Interviewer: The target is ribose 5-phosphate isomerase A from Fusarium.

Target sequence: MPCFVYINGFPGIGKLTIANELQQLLPSSKVYHNHLFIDPIDALVERSSPSYHAMRTGLRRYVVNEIATSEYTKDITWIFTDAREASAAGEMGAKDYEAAAAKRGVSFISIVLECEIGENMRRAIDLRRAANIGAKLTDETRRY

Starting minibinder: MFKFDFAGSYSEKGHTIYIKITPVDDDDKDDDDDDLYRVQIYEAATGREIEVYVDSLRSLAEVIKEVLEELN

Here is the predicted structure of the unmutated complex.
Amino acid sequence: MPCFVYINGFPGIGKLTIANELQQLLPSSKVYHNHLFIDPIDALVERSSPSYHAMRTGLRRYVVNEIATSEYTKDITWIFTDAREASAAGEMGAKDYEAAAAKRGVSFISIVLECEIGENMRRAIDLRRAANIGAKLTDETRRY
Amino acid sequence: MFKFDFAGSYSEKGHTIYIKITPVDDDDKDDDDDDLYRVQIYEAATGREIEVYVDSLRSLAEVIKEVLEELN
Repeated sequence: MPCFVYINGFPGIGKLTIANELQQLLPSSKVYHNHLFIDPIDALVERSSPSYHAMRTGLRRYVVNEIATSEYTKDITWIFTDAREASAAGEMGAKDYEAAAAKRGVSFISIVLECEIGENMRRAIDLRRAANIGAKLTDETRRY
Repeated sequence: MFKFDFAGSYSEKGHTIYIKITPVDDDDKDDDDDDLYRVQIYEAATGREIEVYVDSLRSLAEVIKEVLEELN
């Protein structure tokens, strides 16, 4: 049964790596990580711009609505990553994903992840990815 | 007692789980055991607490998968 999975936590704790491992174990699942919303806006404006957050929110809501409503995104377990603090603003951002799950008619499973991953585990991840991928982009945390 | 600084409480119609992952102190480990990580899981709707130990990201993902299947 498809659902939406929302992995939330501080940047750099391995959320994307964990999401990718989870995707390999879940049938018909895909990862849509937070950097897919950040990078296009970073290319347009500086983070200090008054428009920055409004542009990120607009892009996120557009894409998330497509994931919630399009026939091409149906019957997929979507795994999102995010870094939303326990605050009114963070809660508002997280609610956009919950509303999308409700619109699709699937369960919403919110994971708050706190992680002190050791250097050995981090290094093993990096080496495994480098061995399996061409040199172009083998470390997903570098695109952060 | 689990306390997290992250927004995770807005699944009134869904499920929130809190997962804390910490390295285990190496002083008491067998030499044949690689690094261990304590995984503490708290299910907000039930108050259930789960503690397991994993030695890999794949095993961590398998624990998460089992919890998701239980909730879904």

Designer: All structures and binding effects here are computed predictions, with no experimental measurement behind them.

Interviewer: The first round tries p.Asn72Ile, at the binder's C-terminus. What happens?

Designer: The predicted effect is neutral. Asn72 hydrogen-bonds to the target's Ser107 and Met1 backbone. Isoleucine's hydrocarbon side chain gives up both bonds and only rests against target Cys3, so those bonds seem dispensable. The starting sequence remains the working design.

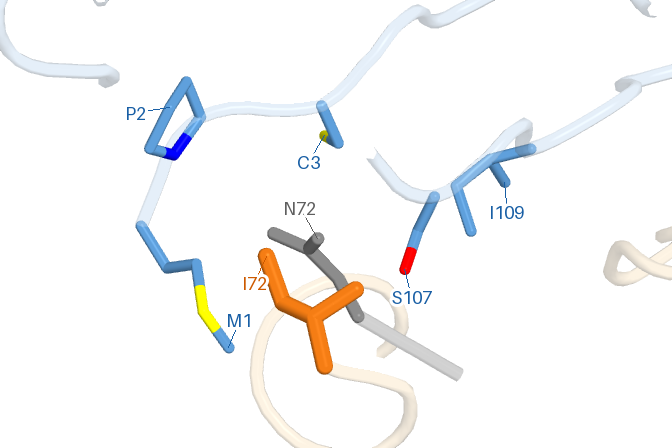
Close-up of p.Asn72Ile near target Met1, Cys3 and Ser107, with the old side chain gray, the new one orange and target residues blue. The close-ups each come from a single predicted structure, whose polar contacts are dashed; a bond that most other predictions lack is treated as absent in the text.

Interviewer: What about p.Glu12Pro in a loop, with p.Lys65Arg in the helix?

Designer: Together they make no predicted difference, and neither is kept. Position 12 only grazes target Glu98 either way. Arginine, long and positively charged like lysine, lies against the same target residues, Leu25 and Leu26.

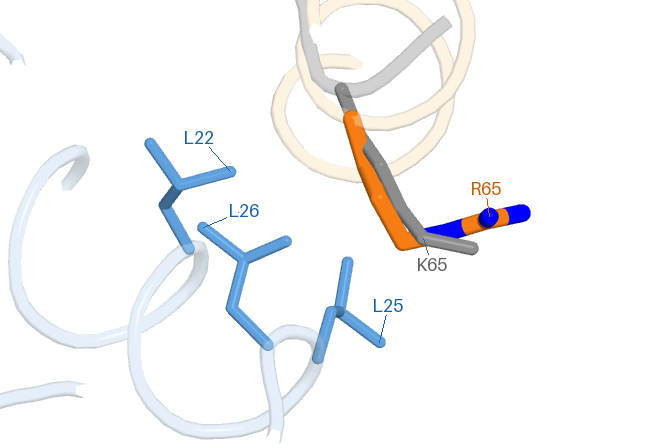
The p.Lys65Arg site with target Leu22, Leu25 and Leu26.

Interviewer: Next come p.Ile17Asn in the first strand and p.Tyr37Trp in the second.

Designer: These come out neutral in the prediction and are dropped. Ile17 pairs its backbone with target Ser110 and Val112 and leans on Ile111, whereas asparagine hardly reaches that strand. Tryptophan loses Tyr37's hold on target Ile117, Gly118 and Met121. The binder shifts and its Ile19 pairs with target Ser110, which may compensate.

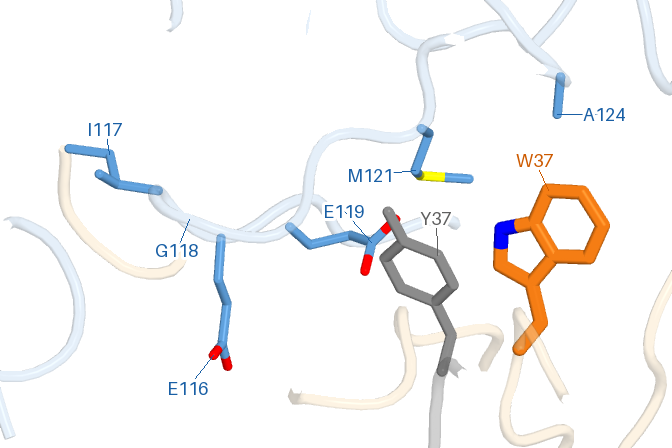
The p.Tyr37Trp site with target Ile117, Gly118, Met121 and Ala124.

Interviewer: And p.Ile19Phe with p.Lys20Pro, neighbors in the first strand?

Designer: The predicted effect is strongly negative, so both are discarded. Ile19 sits against target Ile111 and Leu113 and pairs its backbone with Val112 and Glu114, while Lys20 just brushes Glu114. The variant has no reliable placement on the target. Proline lacks a backbone NH and distorts strands, and phenylalanine may be too bulky, but either could be responsible.

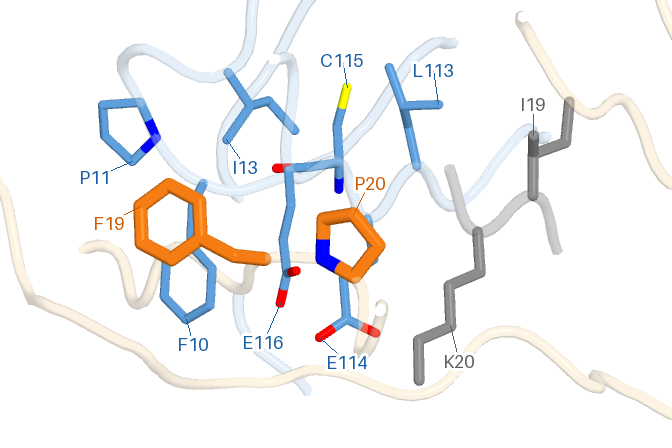
The p.Ile19Phe and p.Lys20Pro variant laid onto the earlier pose, beside target Leu113, Glu114 and Cys115.

Interviewer: How does the loop mutation p.Tyr10Gly fare alongside p.Tyr37Glu?

Designer: Predicted binding is about the same, and the working design stands. Tyr10 has little target contact to lose. Glu37 still touches target Met121, though no longer Ile117 or Gly118. An aromatic ring at 37 looks optional.

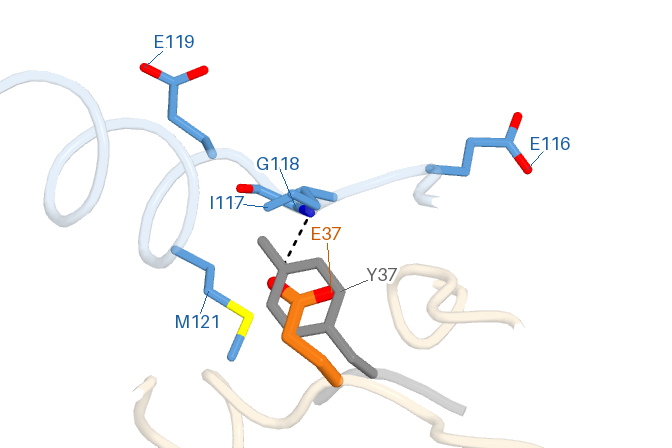
The p.Tyr37Glu site with target Ile117, Gly118 and Met121.

Interviewer: What does p.Asp35Ser do, in the loop before the second strand?

Designer: Its predicted effect is negligible, and it is left out. Asp35 hydrogen-bonds to target Asn120, while the shorter serine makes no lasting contact. That bond apparently contributes little.

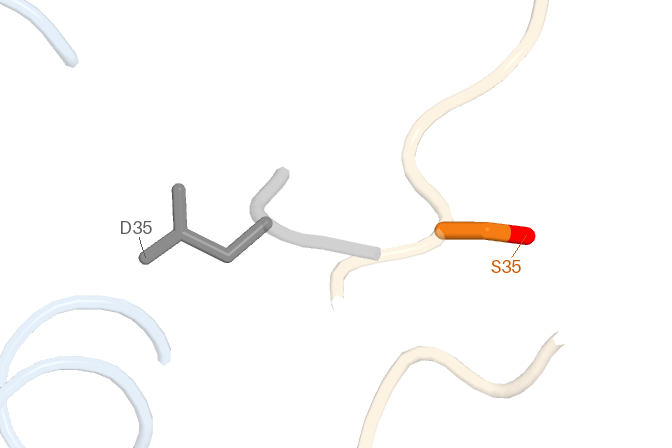
The p.Asp35Ser site, with the old binder laid onto the new pose and no target residue close enough to draw.

Interviewer: Back in the helix, what about p.Glu62Gln?

Designer: The prediction is neutral, so glutamate stays. Glu62 rests on target Leu25, which the uncharged glutamine only skims. Elsewhere, binder Lys20 gains a salt bridge to target Glu116 while Tyr37 loses some packing, possibly an even trade.

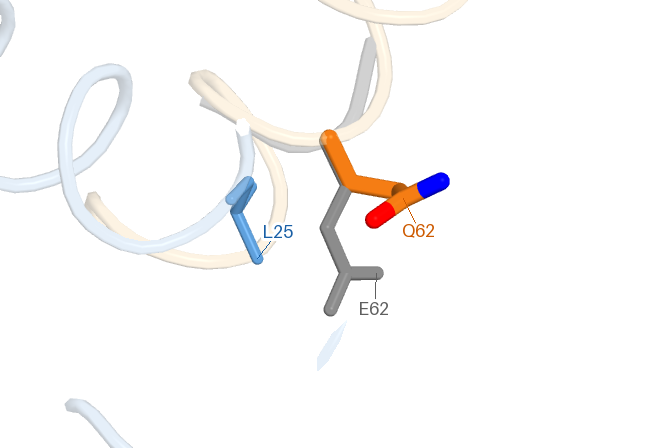
The p.Glu62Gln site by target Leu25, with the old binder laid onto the new pose.

Interviewer: And p.Gly14Asn, at the start of the first strand?

Designer: The predicted effect is positive, and this becomes the working design. Glycine, with no side chain, scarcely meets target Glu98 and Phe108. Asparagine's amide can donate a hydrogen bond, and it forms one with Glu98. Reaching that residue plausibly helps, although the pose also moves and binder Asp5 loses its backbone bond to target Ala86.

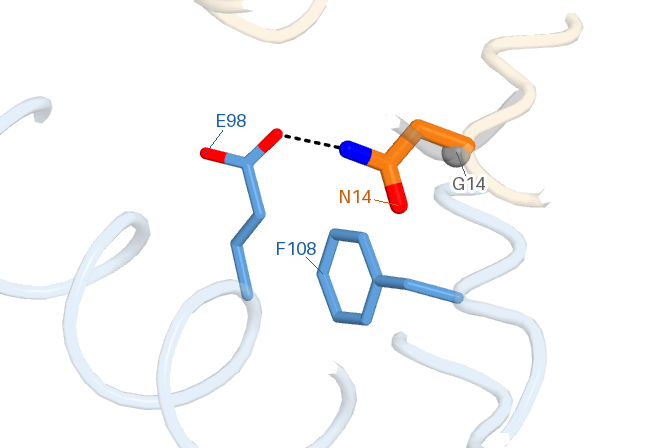
The p.Gly14Asn site with target Glu98 and Phe108.

Interviewer: On that background, what comes of p.Lys13Arg in the adjoining loop?

Designer: No real change is predicted, so lysine remains. Both residues hydrogen-bond to the target's Gly105 backbone, touch Ser107 and pair their backbone with Phe108. The pose shifts, but the two long, basic side chains seem interchangeable.

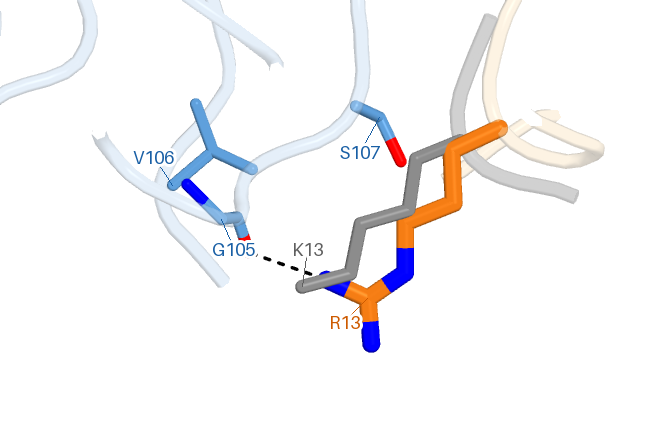
The p.Lys13Arg site with target Gly105, Val106 and Ser107.

Interviewer: What about p.Phe4Ile near the N-terminus, plus p.Lys65Met?

Designer: The pair has a neutral predicted effect and is set aside. In the working design, Phe4 nestles among target residues including Asn8, Arg84 and Glu91, whereas isoleucine finds no consistent partner. Met65 keeps target Leu25 but loses Leu26. The binder repositions, and the contacts don't explain why these losses cost so little.

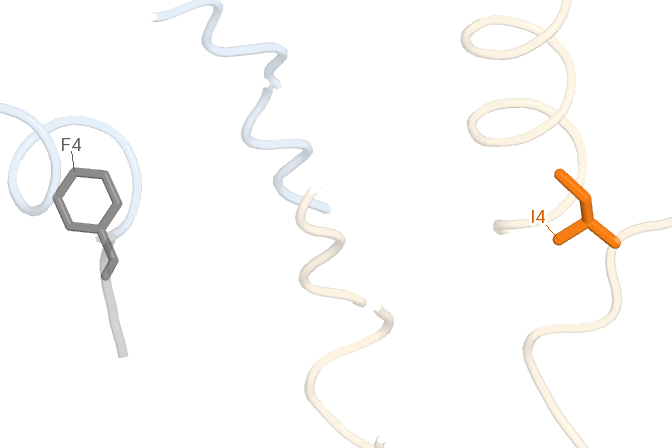
The p.Phe4Ile site, with the old binder laid onto the new pose and no target residue within drawing range.

Interviewer: How does the helix take p.Leu57Pro?

Designer: The predicted effect is neutral, and leucine is retained. Leu57 touches target Thr17, Ile18 and Glu21, and proline keeps only Thr17. Proline often disrupts helices but is better tolerated near their start, as here. In the shifted pose, binder Ala61 also picks up target Leu22.

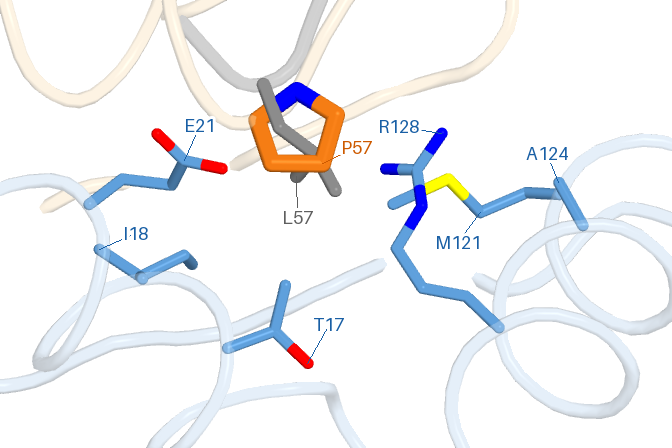
The p.Leu57Pro site with target Thr17, Ile18 and Glu21.

Interviewer: Position 14 comes up again, with p.Asn14Trp.

Designer: Predicted binding holds level, so asparagine stays. As the pose adjusts, tryptophan trades the hydrogen bond to target Glu98 for packing against Glu98 and Phe108. Its broad ring may make up for the lost bond.

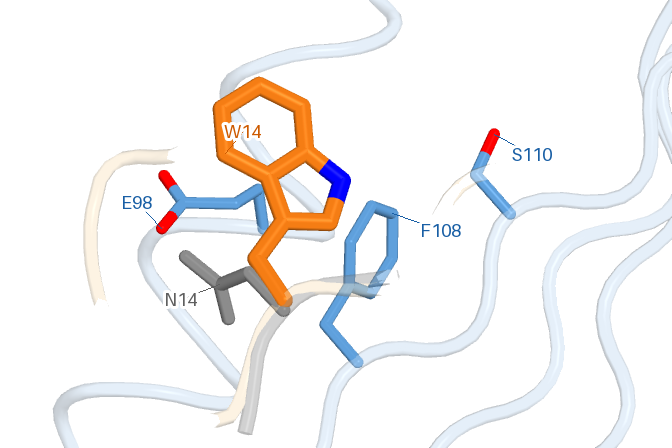
The p.Asn14Trp site with target Glu98, Phe108 and Ser110.

Interviewer: And p.Phe2Ile, in the N-terminal loop?

Designer: Neutral is the prediction, and it isn't adopted. Phe2 only brushes target Val112, while isoleucine settles against Glu85 in a shifted pose. Neither contact seems to matter much.

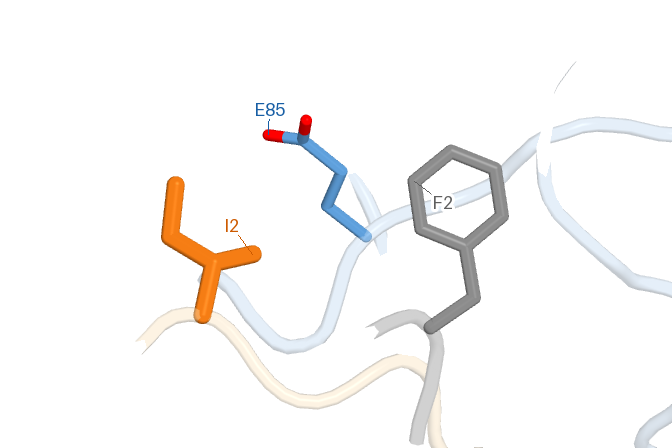
The p.Phe2Ile site by target Glu85, with the old binder laid onto the new pose.

Interviewer: What does p.Asn14Leu give?

Designer: It leaves the prediction essentially unchanged, and the working design keeps Asn14. With some movement of the binder, leucine lies against target Glu98 and Phe108 without the hydrogen bond. Since asparagine, tryptophan and leucine do about equally well, the gain over glycine probably comes from having a side chain that reaches this patch, polar or not.

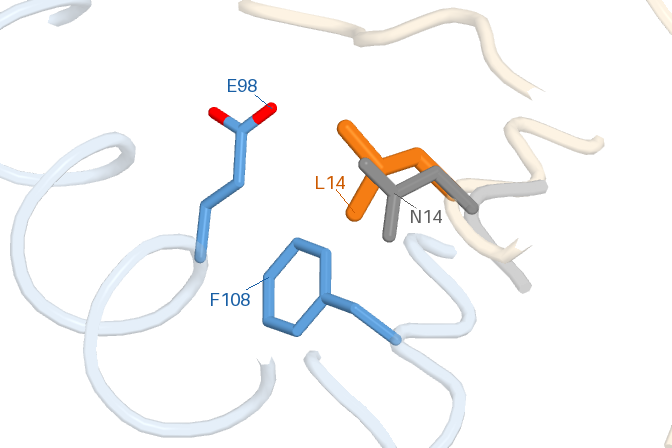
The p.Asn14Leu site with target Glu98 and Phe108.

Interviewer: Now two helix mutations together, p.Leu60Asn and p.Glu62Arg.

Designer: Their predicted effect is strongly negative, and neither goes forward. Leu60 packs against target Ile18, a contact the polar asparagine loses. Arg62 still touches target Leu25, but binder Arg58 no longer does. Losing a hydrophobic anchor is a plausible cause, as is repulsion between arginines one helical turn apart. This round can't separate them.

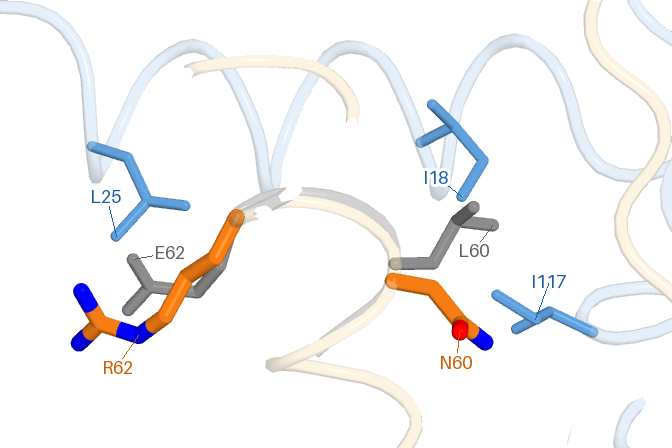
The p.Leu60Asn and p.Glu62Arg sites with target Ile18, Leu25 and Ile117.

Interviewer: Further along the helix, what about p.Leu68Glu?

Designer: The computed effect is neutral, and Leu68 is kept. Leucine fills a hydrophobic patch formed by target Val5, Leu22 and Ile109, while the charged glutamate lies by Cys3 and Leu26 instead. The binder shifts and its Asn14 and His15 gain contacts along target Gly105 to Ser107, perhaps offsetting the loss.

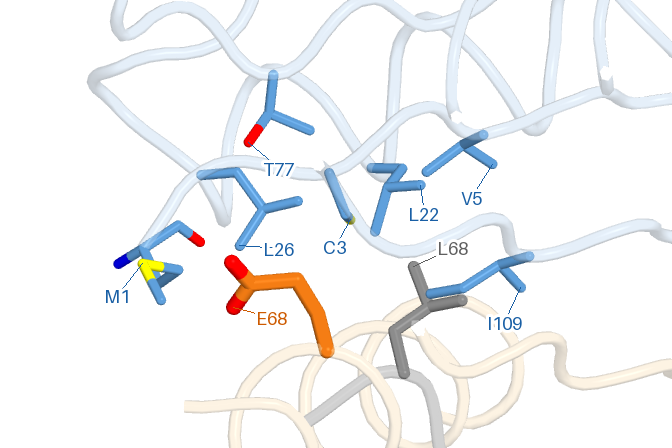
The p.Leu68Glu site with target Cys3, Val5, Leu22, Leu26 and Ile109.

Interviewer: What happens when p.Lys13Tyr is combined with p.Asn72Ala?

Designer: Here the predicted effect is negative, so the working design is unchanged. Tyr13 keeps the backbone pairing with target Phe108 but loses lysine's contacts with Gly105 and Ser107. Ala72 gives up the hydrogen bonds to target Met1 and Ser107, and the pose moves. Isoleucine lost those bonds harmlessly on the starting design, so the cause may be position 13, alanine's small size or the combination.

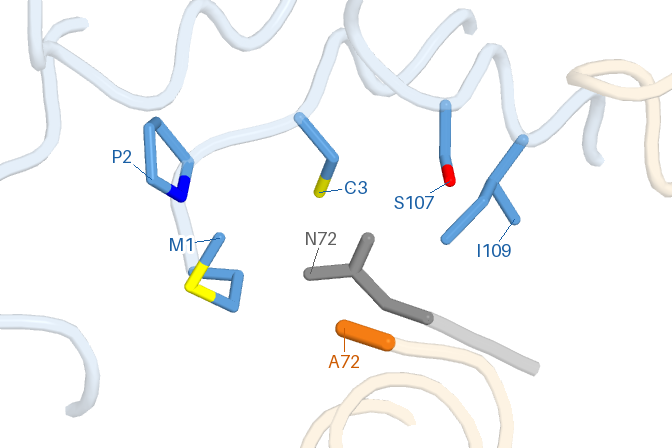
The p.Asn72Ala site with target Met1, Cys3 and Ser107.

Interviewer: And p.Ile19Val with p.Pro23Glu, both in the first strand?

Designer: The predicted effect is positive, and both enter the working design. Valine, branched and suited to strands like isoleucine, preserves the packing on target Ile111 and Leu113 and the backbone pairing. Pro23 simply rests on target Glu116, whereas glutamate hydrogen-bonds to the backbone of Gly118, Glu119 and Asn120, and to the Asn120 side chain. Binder Leu36 and Tyr37 also engage Asn120 in the new pose. That network is the likelier source of the gain, though neither mutation is tested alone.

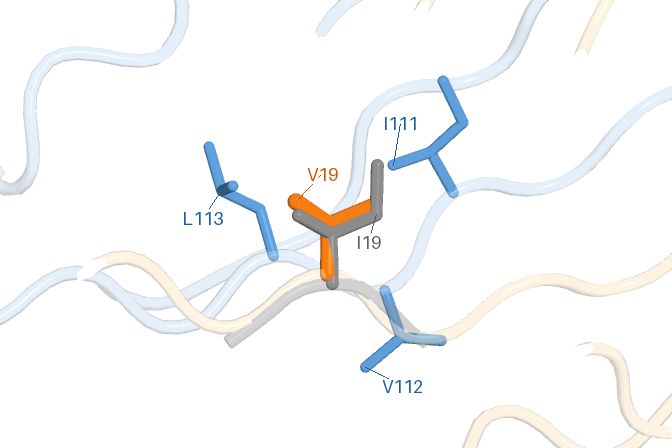
The p.Ile19Val site with target Ile111, Val112 and Leu113.

Interviewer: Which design is best overall?

Designer: The one carrying p.Gly14Asn, p.Ile19Val and p.Pro23Glu. Relative to the start, the predicted effect is strongly positive, and the interface is modelled with confidence.

Final sequence: MFKFDFAGSYSEKNHTIYVKITEVDDDDKDDDDDDLYRVQIYEAATGREIEVYVDSLRSLAEVIKEVLEELN

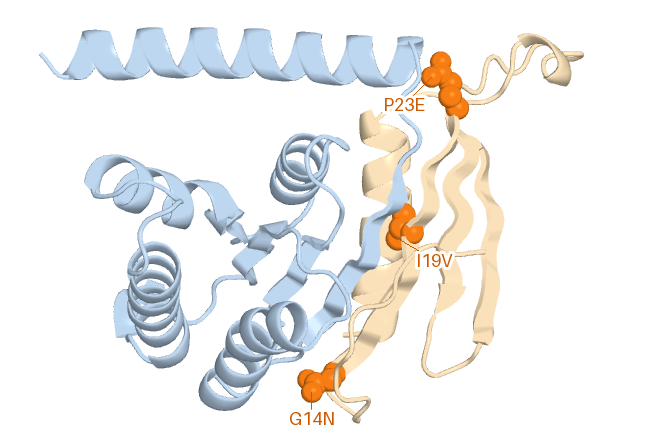
The whole final complex, with the target pale blue, the binder pale orange and the side chains that differ from the start as orange spheres.

Interviewer: So what does this target want from a binder?

Designer: The predictions favor a strand that pairs with the target's backbone from Phe108 to Glu116, through binder positions 15, 17, 19 and 21. Branched hydrophobic side chains at 17, 19 and 21 cover target Ile111, Leu113 and Cys115. At one end, position 14 does better with a side chain that reaches target Glu98, and a long basic residue suits 13. At the other, the best design has glutamate at 23, bonding to target Gly118 through Asn120.

Alongside, the binder's helix sets Ile64, Leu68 and Leu71 against the hydrophobic surface around target Leu22 and Ile109, and its Arg58 forms a salt bridge with target Glu21. Binder positions 2, 35, 57 and even 68 tolerate the individual substitutions tried.

The predictions argue against phenylalanine at 19 with proline at 20, asparagine at 60 with arginine at 62 and, less strongly, tyrosine at 13 with alanine at 72. Each warning applies to the pair, since none of those mutations is tried separately.